The target is a HEPN domain-containing protein from Nitrospirota.

Target sequence: MTDEAIPKEIARALEVLGLTLPVTTEDLERAKRVQLYTWNPARYANLTNNPKKYMEAYKKAEEMTSLVEASYALLCAVLVPDDTPDNSSPL

Starting nanobody binder, numbered sequentially: EVQLVESGGGLVQPGRSLTLSCAASGFDIDKNAMGWYRQAPGKQRELVAAIAEPLTLLADSVKGRFTISRDNAKNSIYLQMNSLRPEDTALYYCAAYDIDRPRRYWGQGTQVTVSS

Predicted complex (target, then binder):
């Protein structure tokens, strides 16, 4: 399999979660938890006394948290095999 | 009970447009992912588009021609299909993935036929 065949949106979502193919459901769940911790806005509370720098960091953390959640949902929907016969039927 | 009901399919000439709709019930689409798949006769079912707001994905074969969107108030997703080609002829399925109970749901499908 080649990385060149991966849609850009899937590649970006994997990058947000820090993953490479192949992935399992457990990989996705673990990566989501790790990234939500990494981008937890509370972790930036003591970064600086500079209000502009603090607000920029907090805003980035909120953006990344939303992106992590959306990336997880997209990858679950597209990559996780459905173990029902209909999902695999056209193969 | 989760239900996905597709509508908007039909017979159209090449170059025309169609909008497919998928209304979900028993399932809140807000935090979940949804998508459109299609299956042509003799071919495997393939992903056409997916949405997990704000992220969207379009298959390469439809980029620039199709757009996926979501309306949370109507609990629905849409597939805008422009510049339709005979190769787009297929049965189009709405799909939803419930992230809380990892499971995919399928609609019954709506037929799109692009022919002169």
């Amino acid at each position: 399999m080649t990385d060149e065949a991966i849609p850009k949106e899937i590649a970006r979502a994997l990058e947000v979660l820090g993953l490479t193919l192949p992935v399992t459901t457990e990989d996705l769940e673990r990566a989501k938890r790790v990234q939500l911790y990494t981008w937890n806005p509370a972790r930036y509370a003591n970064l600086t006394n500079n209000p502009k720098k603090y607000m920029e960091a907090y805003k980035k953390a909120e953006e990344m948290t939303s992106l992590v959640e959306a990336s997880y949902a997209l990858l679950c929907a597209v990559l996780v095999p459905d173990d029902t016969p209909d999902n695999s039927s056209p193969l | 009970e989760v239900q996905l009901v597709e509508s908007g399919g039909g017979l159209v000439q090449p170059g025309r447009s169609l909008t497919l709709s998928c209304a979900a019930s028993g399932f809140d689409i807000d935090k979940n992912a949804m998508g459109w798949y299609r299956q042509a006769p003799g071919k495997q079912r393939e992903l056409v588009a997916a949405i997990a707001e704000p992220l969207t994905l379009l298959a390469d074969s439809v980029k620039g021609r199709f757009t996926i969107s979501r309306d949370n108030a109507k609990n629905s997703i849409y597939l805008q299909m422009n510049s339709l080609r005979p190769e787009d002829t297929a049965l189009y399925y709405c799909a939803a993935y419930d992230i809380d109970r990892p499971r995919r749901y399928w609609g019954q499908g709506t037929q799109v036929t692009v022919s002169s």

Every structure and outcome described here was predicted by computer, and none was measured.

The first variant carried the binder swaps L57P and R104K, and it greatly underperformed the starting design in silico. No reliable binding pose emerged. L57, in CDR2, had rested against target E9, I10 and V78. R104, in CDR3, had hydrogen-bonded to the target backbone at C76, A77 and V80 and formed a salt bridge with D82. Lysine keeps the charge but offers fewer hydrogen-bond donors, and proline restricts the backbone, so either could have been responsible.

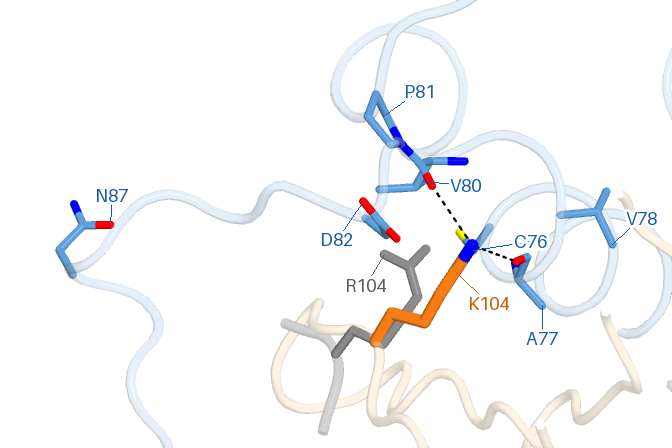
R104K near target C76, A77, V80 and D82, with the old side chain gray, the new one orange and target residues blue. The close-ups each come from a single predicted structure, whose polar contacts are dashed; the text counts only contacts that most of the models share.

With A50M and A52Y in CDR2, the binder also underperformed by a wide margin in silico, and could not be placed confidently. A52 had sat against target A73 and L74, while A50 had grazed L74 and V78. The larger side chains probably lacked room so close to this helix.

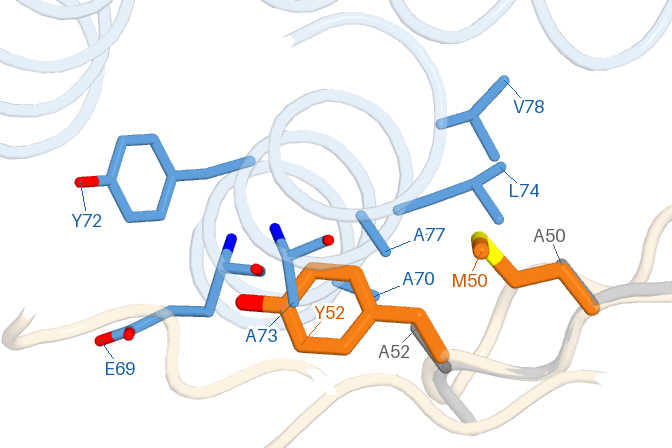
A50M and A52Y laid onto the earlier design's pose, beside target A73, L74 and V78.

Pairing L55V with R104L gave a variant that fell far short of the start in silico, with no dependable pose. Binder L55 had lain across target L67, A70, S71 and L74. The shorter valine may not have spanned that patch, and leucine could not supply arginine's side-chain hydrogen bonds.

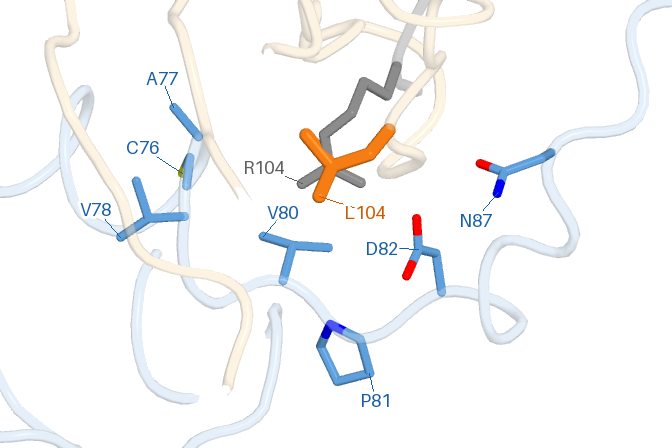
R104L beside target C76, A77, V80 and D82.

The swaps L57Y and Y97H underperformed in silico. Binder Y57 kept target I10 and V78 and traded E9 for P7, while H97 kept target C76 but lost A77. The pose shifted, and framework R45 gained a salt bridge with target D82, which evidently did not offset the other changes.

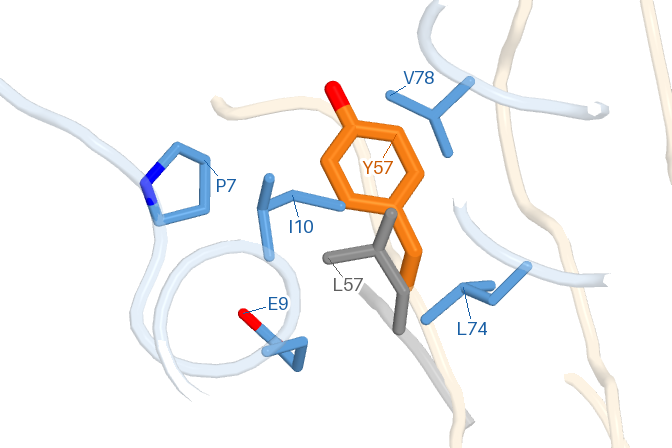
L57Y among target P7, E9, I10 and V78.

A variant combining E53I and R104T underperformed heavily in silico and left the pose uncertain. Binder E53 had only brushed target A70, so losing arginine's hydrogen bonds and salt bridge seemed the likelier cause.

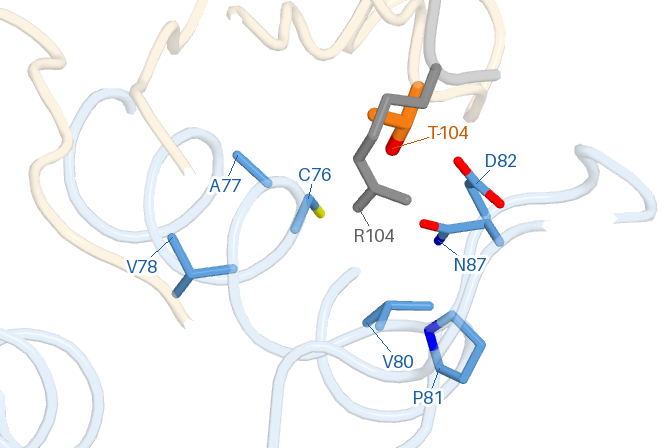
R104T beside target C76, A77, V80 and D82.

Together, L57F and I99V outperformed the start in silico, and both were carried forward in the best design so far. Binder F57 met target P7, I10 and V78, giving up leucine's contact with E9, while V99 retained target Y72 and A73. Framework Y37 gained a hydrogen bond to the backbone of target A77, although binder Y97 lost its contact with that residue and R104 lost its salt bridge. An aromatic ring plausibly suited the nonpolar patch facing position 57, but neither swap was tested alone.

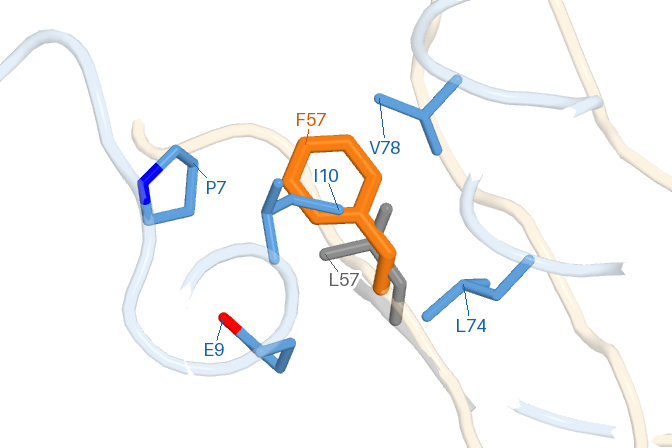
L57F among target P7, E9, I10 and V78.

Introducing F57Y and P102S left the binder roughly level with the best design so far in silico, and neither swap was kept. Tyrosine met the same target residues as phenylalanine, and position 102 still only skimmed target E29. This apparent tolerance of Y57 suggested that Y97H had caused the earlier setback with L57Y.

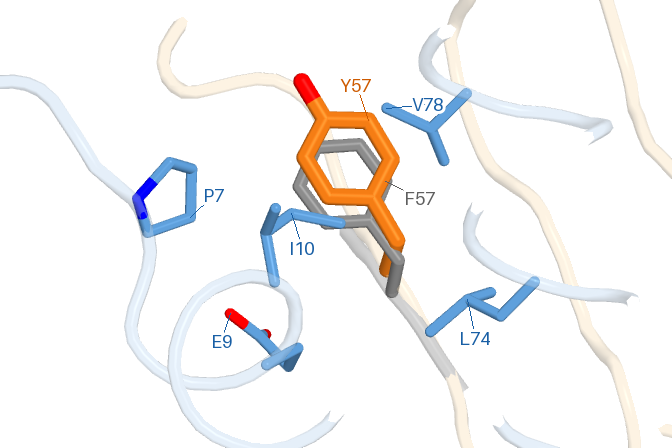
F57Y among target P7, I10 and V78.

The CDR3 swaps Y97N and R103I underperformed severely in silico. Binder Y97 had leaned on target C76, whereas N97 hydrogen-bonded to its backbone and touched A77 in a shifted pose. Position 103 made no consistent contact before or after. The tyrosine ring may have helped seat the loop, though an indirect effect of R103I remained possible.

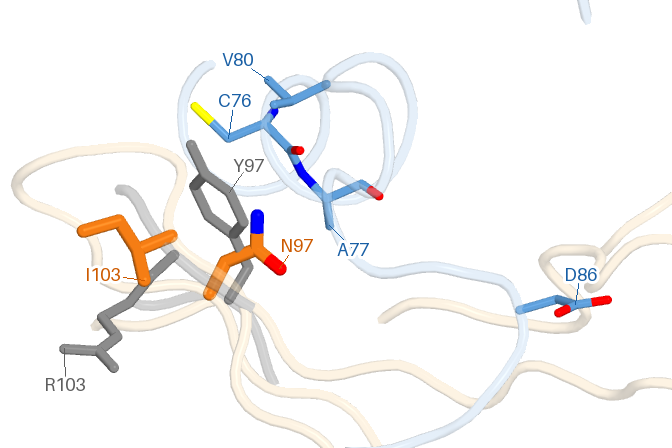
Y97N and R103I with target C76, A77, V80 and D86.

A variant bearing L55R and R104M came out far behind the best design so far in silico, without a credible pose. L55R put a charge where leucine had covered target A70, S71 and L74, a largely nonpolar surface. R104M removed the group that had bonded to the target backbone. Both changes plausibly hurt.

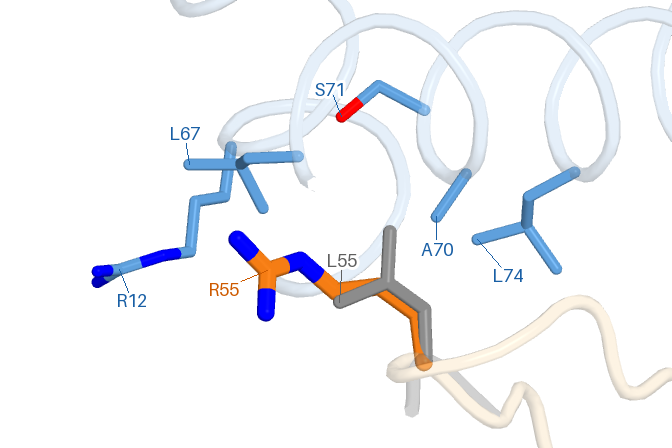
L55R laid onto the earlier design's pose, near target A70, S71 and L74.

When L55R was paired with R104Y instead, the variant again greatly underperformed in silico and found no convincing placement. Tyrosine can donate a hydrogen bond, but its hydroxyl was unlikely to replace arginine's reach across target C76, A77 and V80. The accompanying charge at binder position 55 prevented a separate verdict.

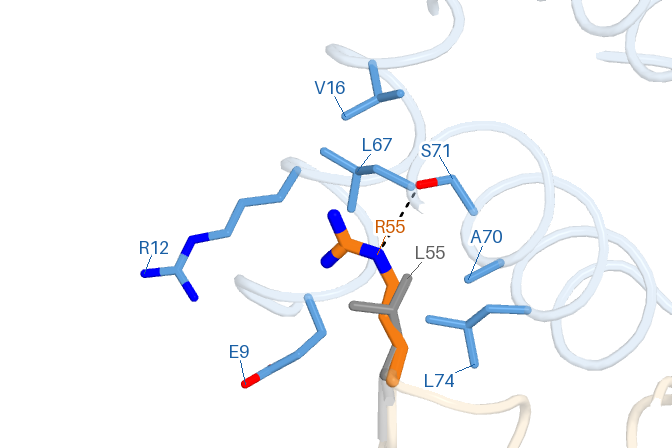
L55R near target R12, A70, S71 and L74.

Combining L58I with R104Y likewise underperformed by a large margin in silico, with the pose unresolved. Binder L58 had made only glancing contact with target E9, and isoleucine is a conservative replacement, so this pointed more directly to the loss of R104.

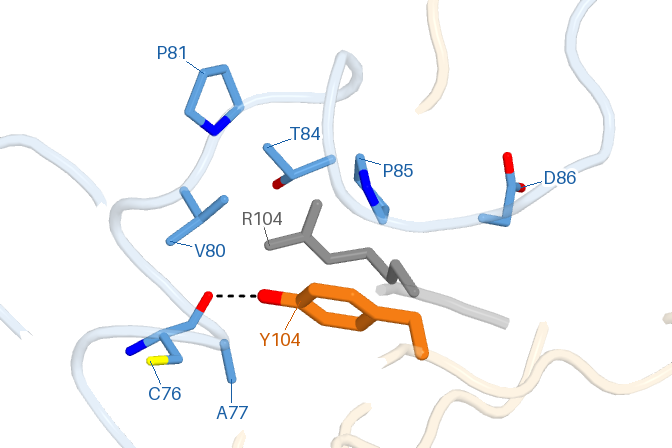
R104Y beside target C76, A77, V80 and P81.

The variant with T56I and V99F underperformed sharply in silico. Binder position 56 lost a faint contact with target L74 and still grazed E9, while F99 met target Y72 and A73 just as valine had. These contacts did not explain so large a drop.

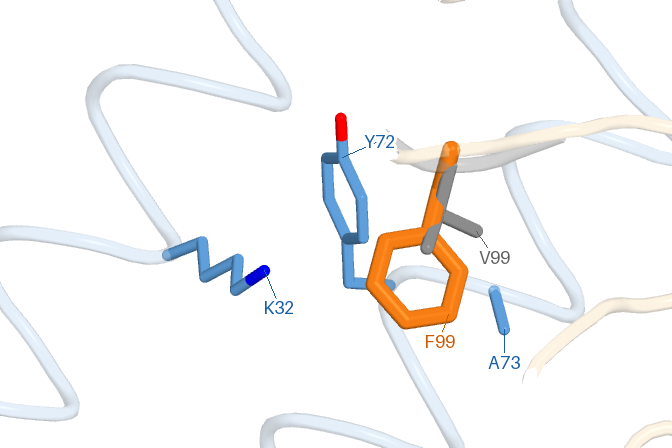
V99F beside target K32, Y72 and A73.

In CDR2, L55S and F57L together substantially underperformed in silico, yielding no trustworthy pose. Leucine at 57 had supported a pose in the starting design, which cast more suspicion on L55S. A small, polar serine would probably cover little of target A70, S71 and L74.

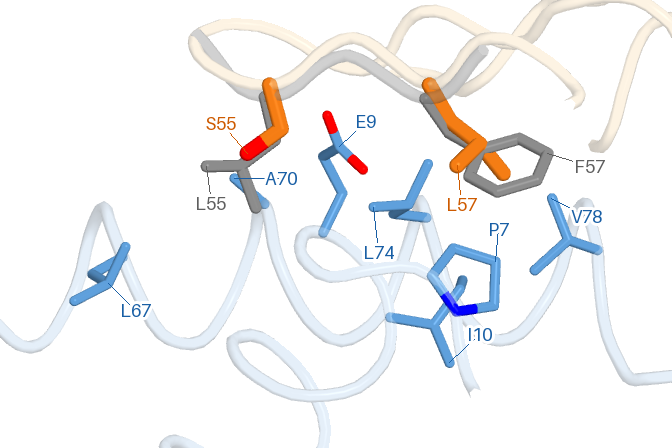
L55S and F57L with target P7, I10, A70, L74 and V78.

After the swaps A33I and P102H, the binder ranked far below the best design so far in silico, and its placement was uncertain. A33, in CDR1, had nestled against target A73, whereas P102 had hardly reached E29. Crowding by isoleucine was a reasonable inference, though histidine could have contributed.

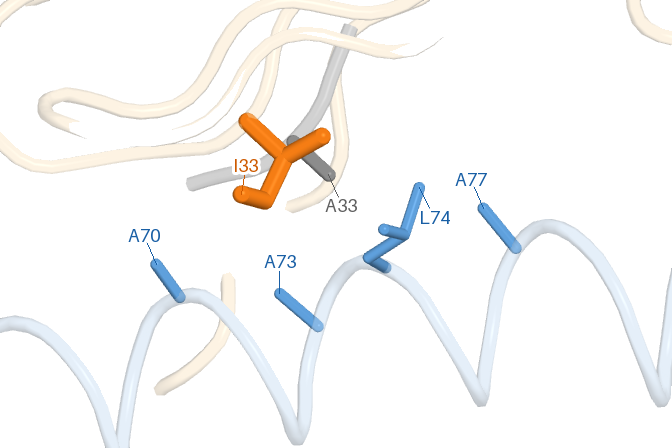
A33I facing target A70, A73, L74 and A77.

The pair P102R and R104L underperformed steeply in silico and produced no reliable complex. An arginine at binder position 102, previously at the fringe near target E29, apparently could not stand in for the one that had bonded to the target backbone.

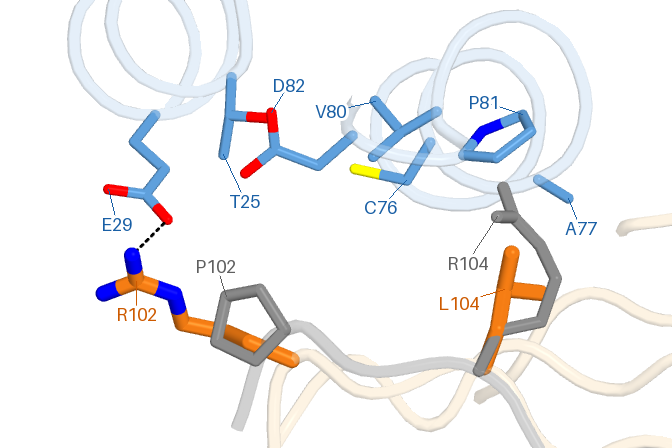
P102R and R104L with target E29, C76, A77 and V80.

The neighbouring swaps E53S and P54F outperformed the best design so far in silico, and both were kept. Each original residue had only brushed target A70. Binder S53 did the same, but F54 settled against target S66, L67 and A70, extending the interface along the helix. That added packing was the likeliest explanation, although removing a charge or a rigid proline might also have helped.

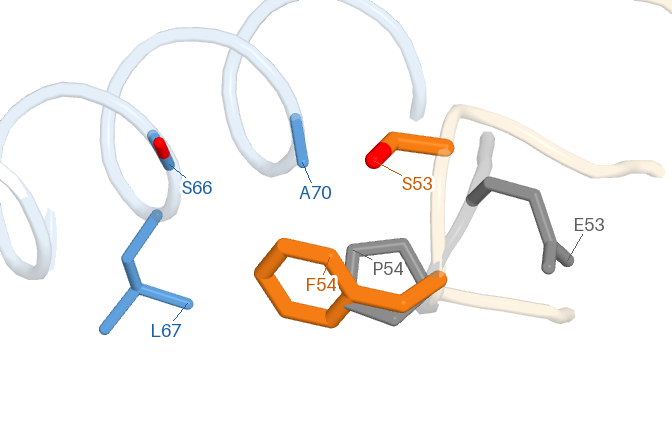
E53S and P54F beside target S66, L67 and A70.

Adding A33V and F57Y to that design gave a variant that underperformed in silico. Binder V33 touched target A77 as well as A73, while framework Y37 lost its hydrogen bond to the A77 backbone. Y57 kept phenylalanine's contacts and had seemed harmless before, so the extra bulk at 33 was the stronger suspect, consistent with the A33I variant.

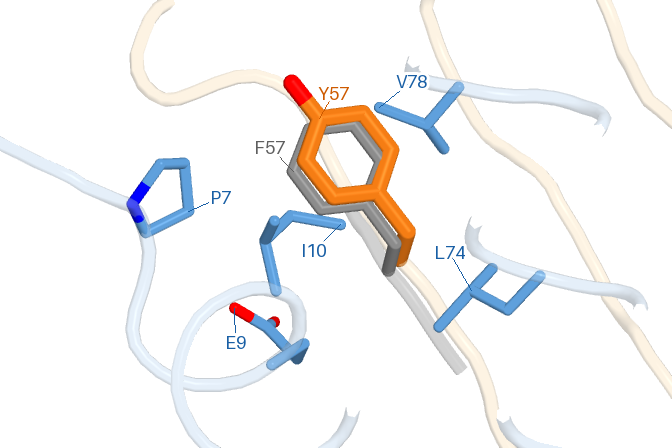
F57Y among target P7, I10 and V78.

The best design overall therefore carried E53S, P54F, L57F and I99V. It far outperformed the starting design in silico, and its interface was predicted with moderate confidence.

Final sequence: EVQLVESGGGLVQPGRSLTLSCAASGFDIDKNAMGWYRQAPGKQRELVAAIASFLTFLADSVKGRFTISRDNAKNSIYLQMNSLRPEDTALYYCAAYDVDRPRRYWGQGTQVTVSS

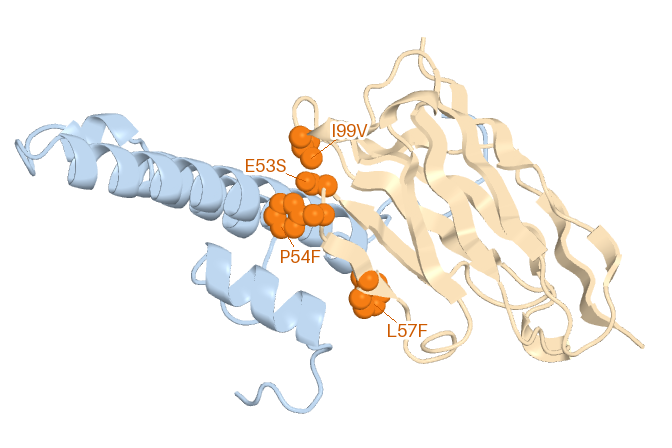
The final complex, with the target pale blue, the binder pale orange and side chains that differ from the start as orange spheres.

For this target, the predictions favored a binder that covered the helical surface from S66 to V78 with nonpolar side chains of well-matched size. In CDR2, that meant phenylalanine at 54 against target S66, L67 and A70, leucine at 55 against A70, S71 and L74, and an aromatic ring at 57 against P7, I10 and V78. In CDR3, they favored tyrosine at 97 against target C76 and a compact aliphatic residue at 99 against Y72 and A73.

Among polar contacts, they favored keeping binder R104, which in the final model hydrogen-bonded to the target backbone at C76 and V80. It was never swapped alone, but every variant lacking it failed to give a dependable pose, whereas its salt bridge appeared dispensable. The framework also contributed through positions that were never varied, including Y37 bonding to the backbone of target A77, L47 lying against target V78 and K63 pairing with target E9.

The predictions disfavored variants that enlarged the binder's alanines at 33, 50 and 52, put a shorter or charged residue at 55, or introduced proline at 57, histidine or asparagine at 97, or phenylalanine at 99. Because the swaps always came in pairs, each of these single-position preferences remained an inference.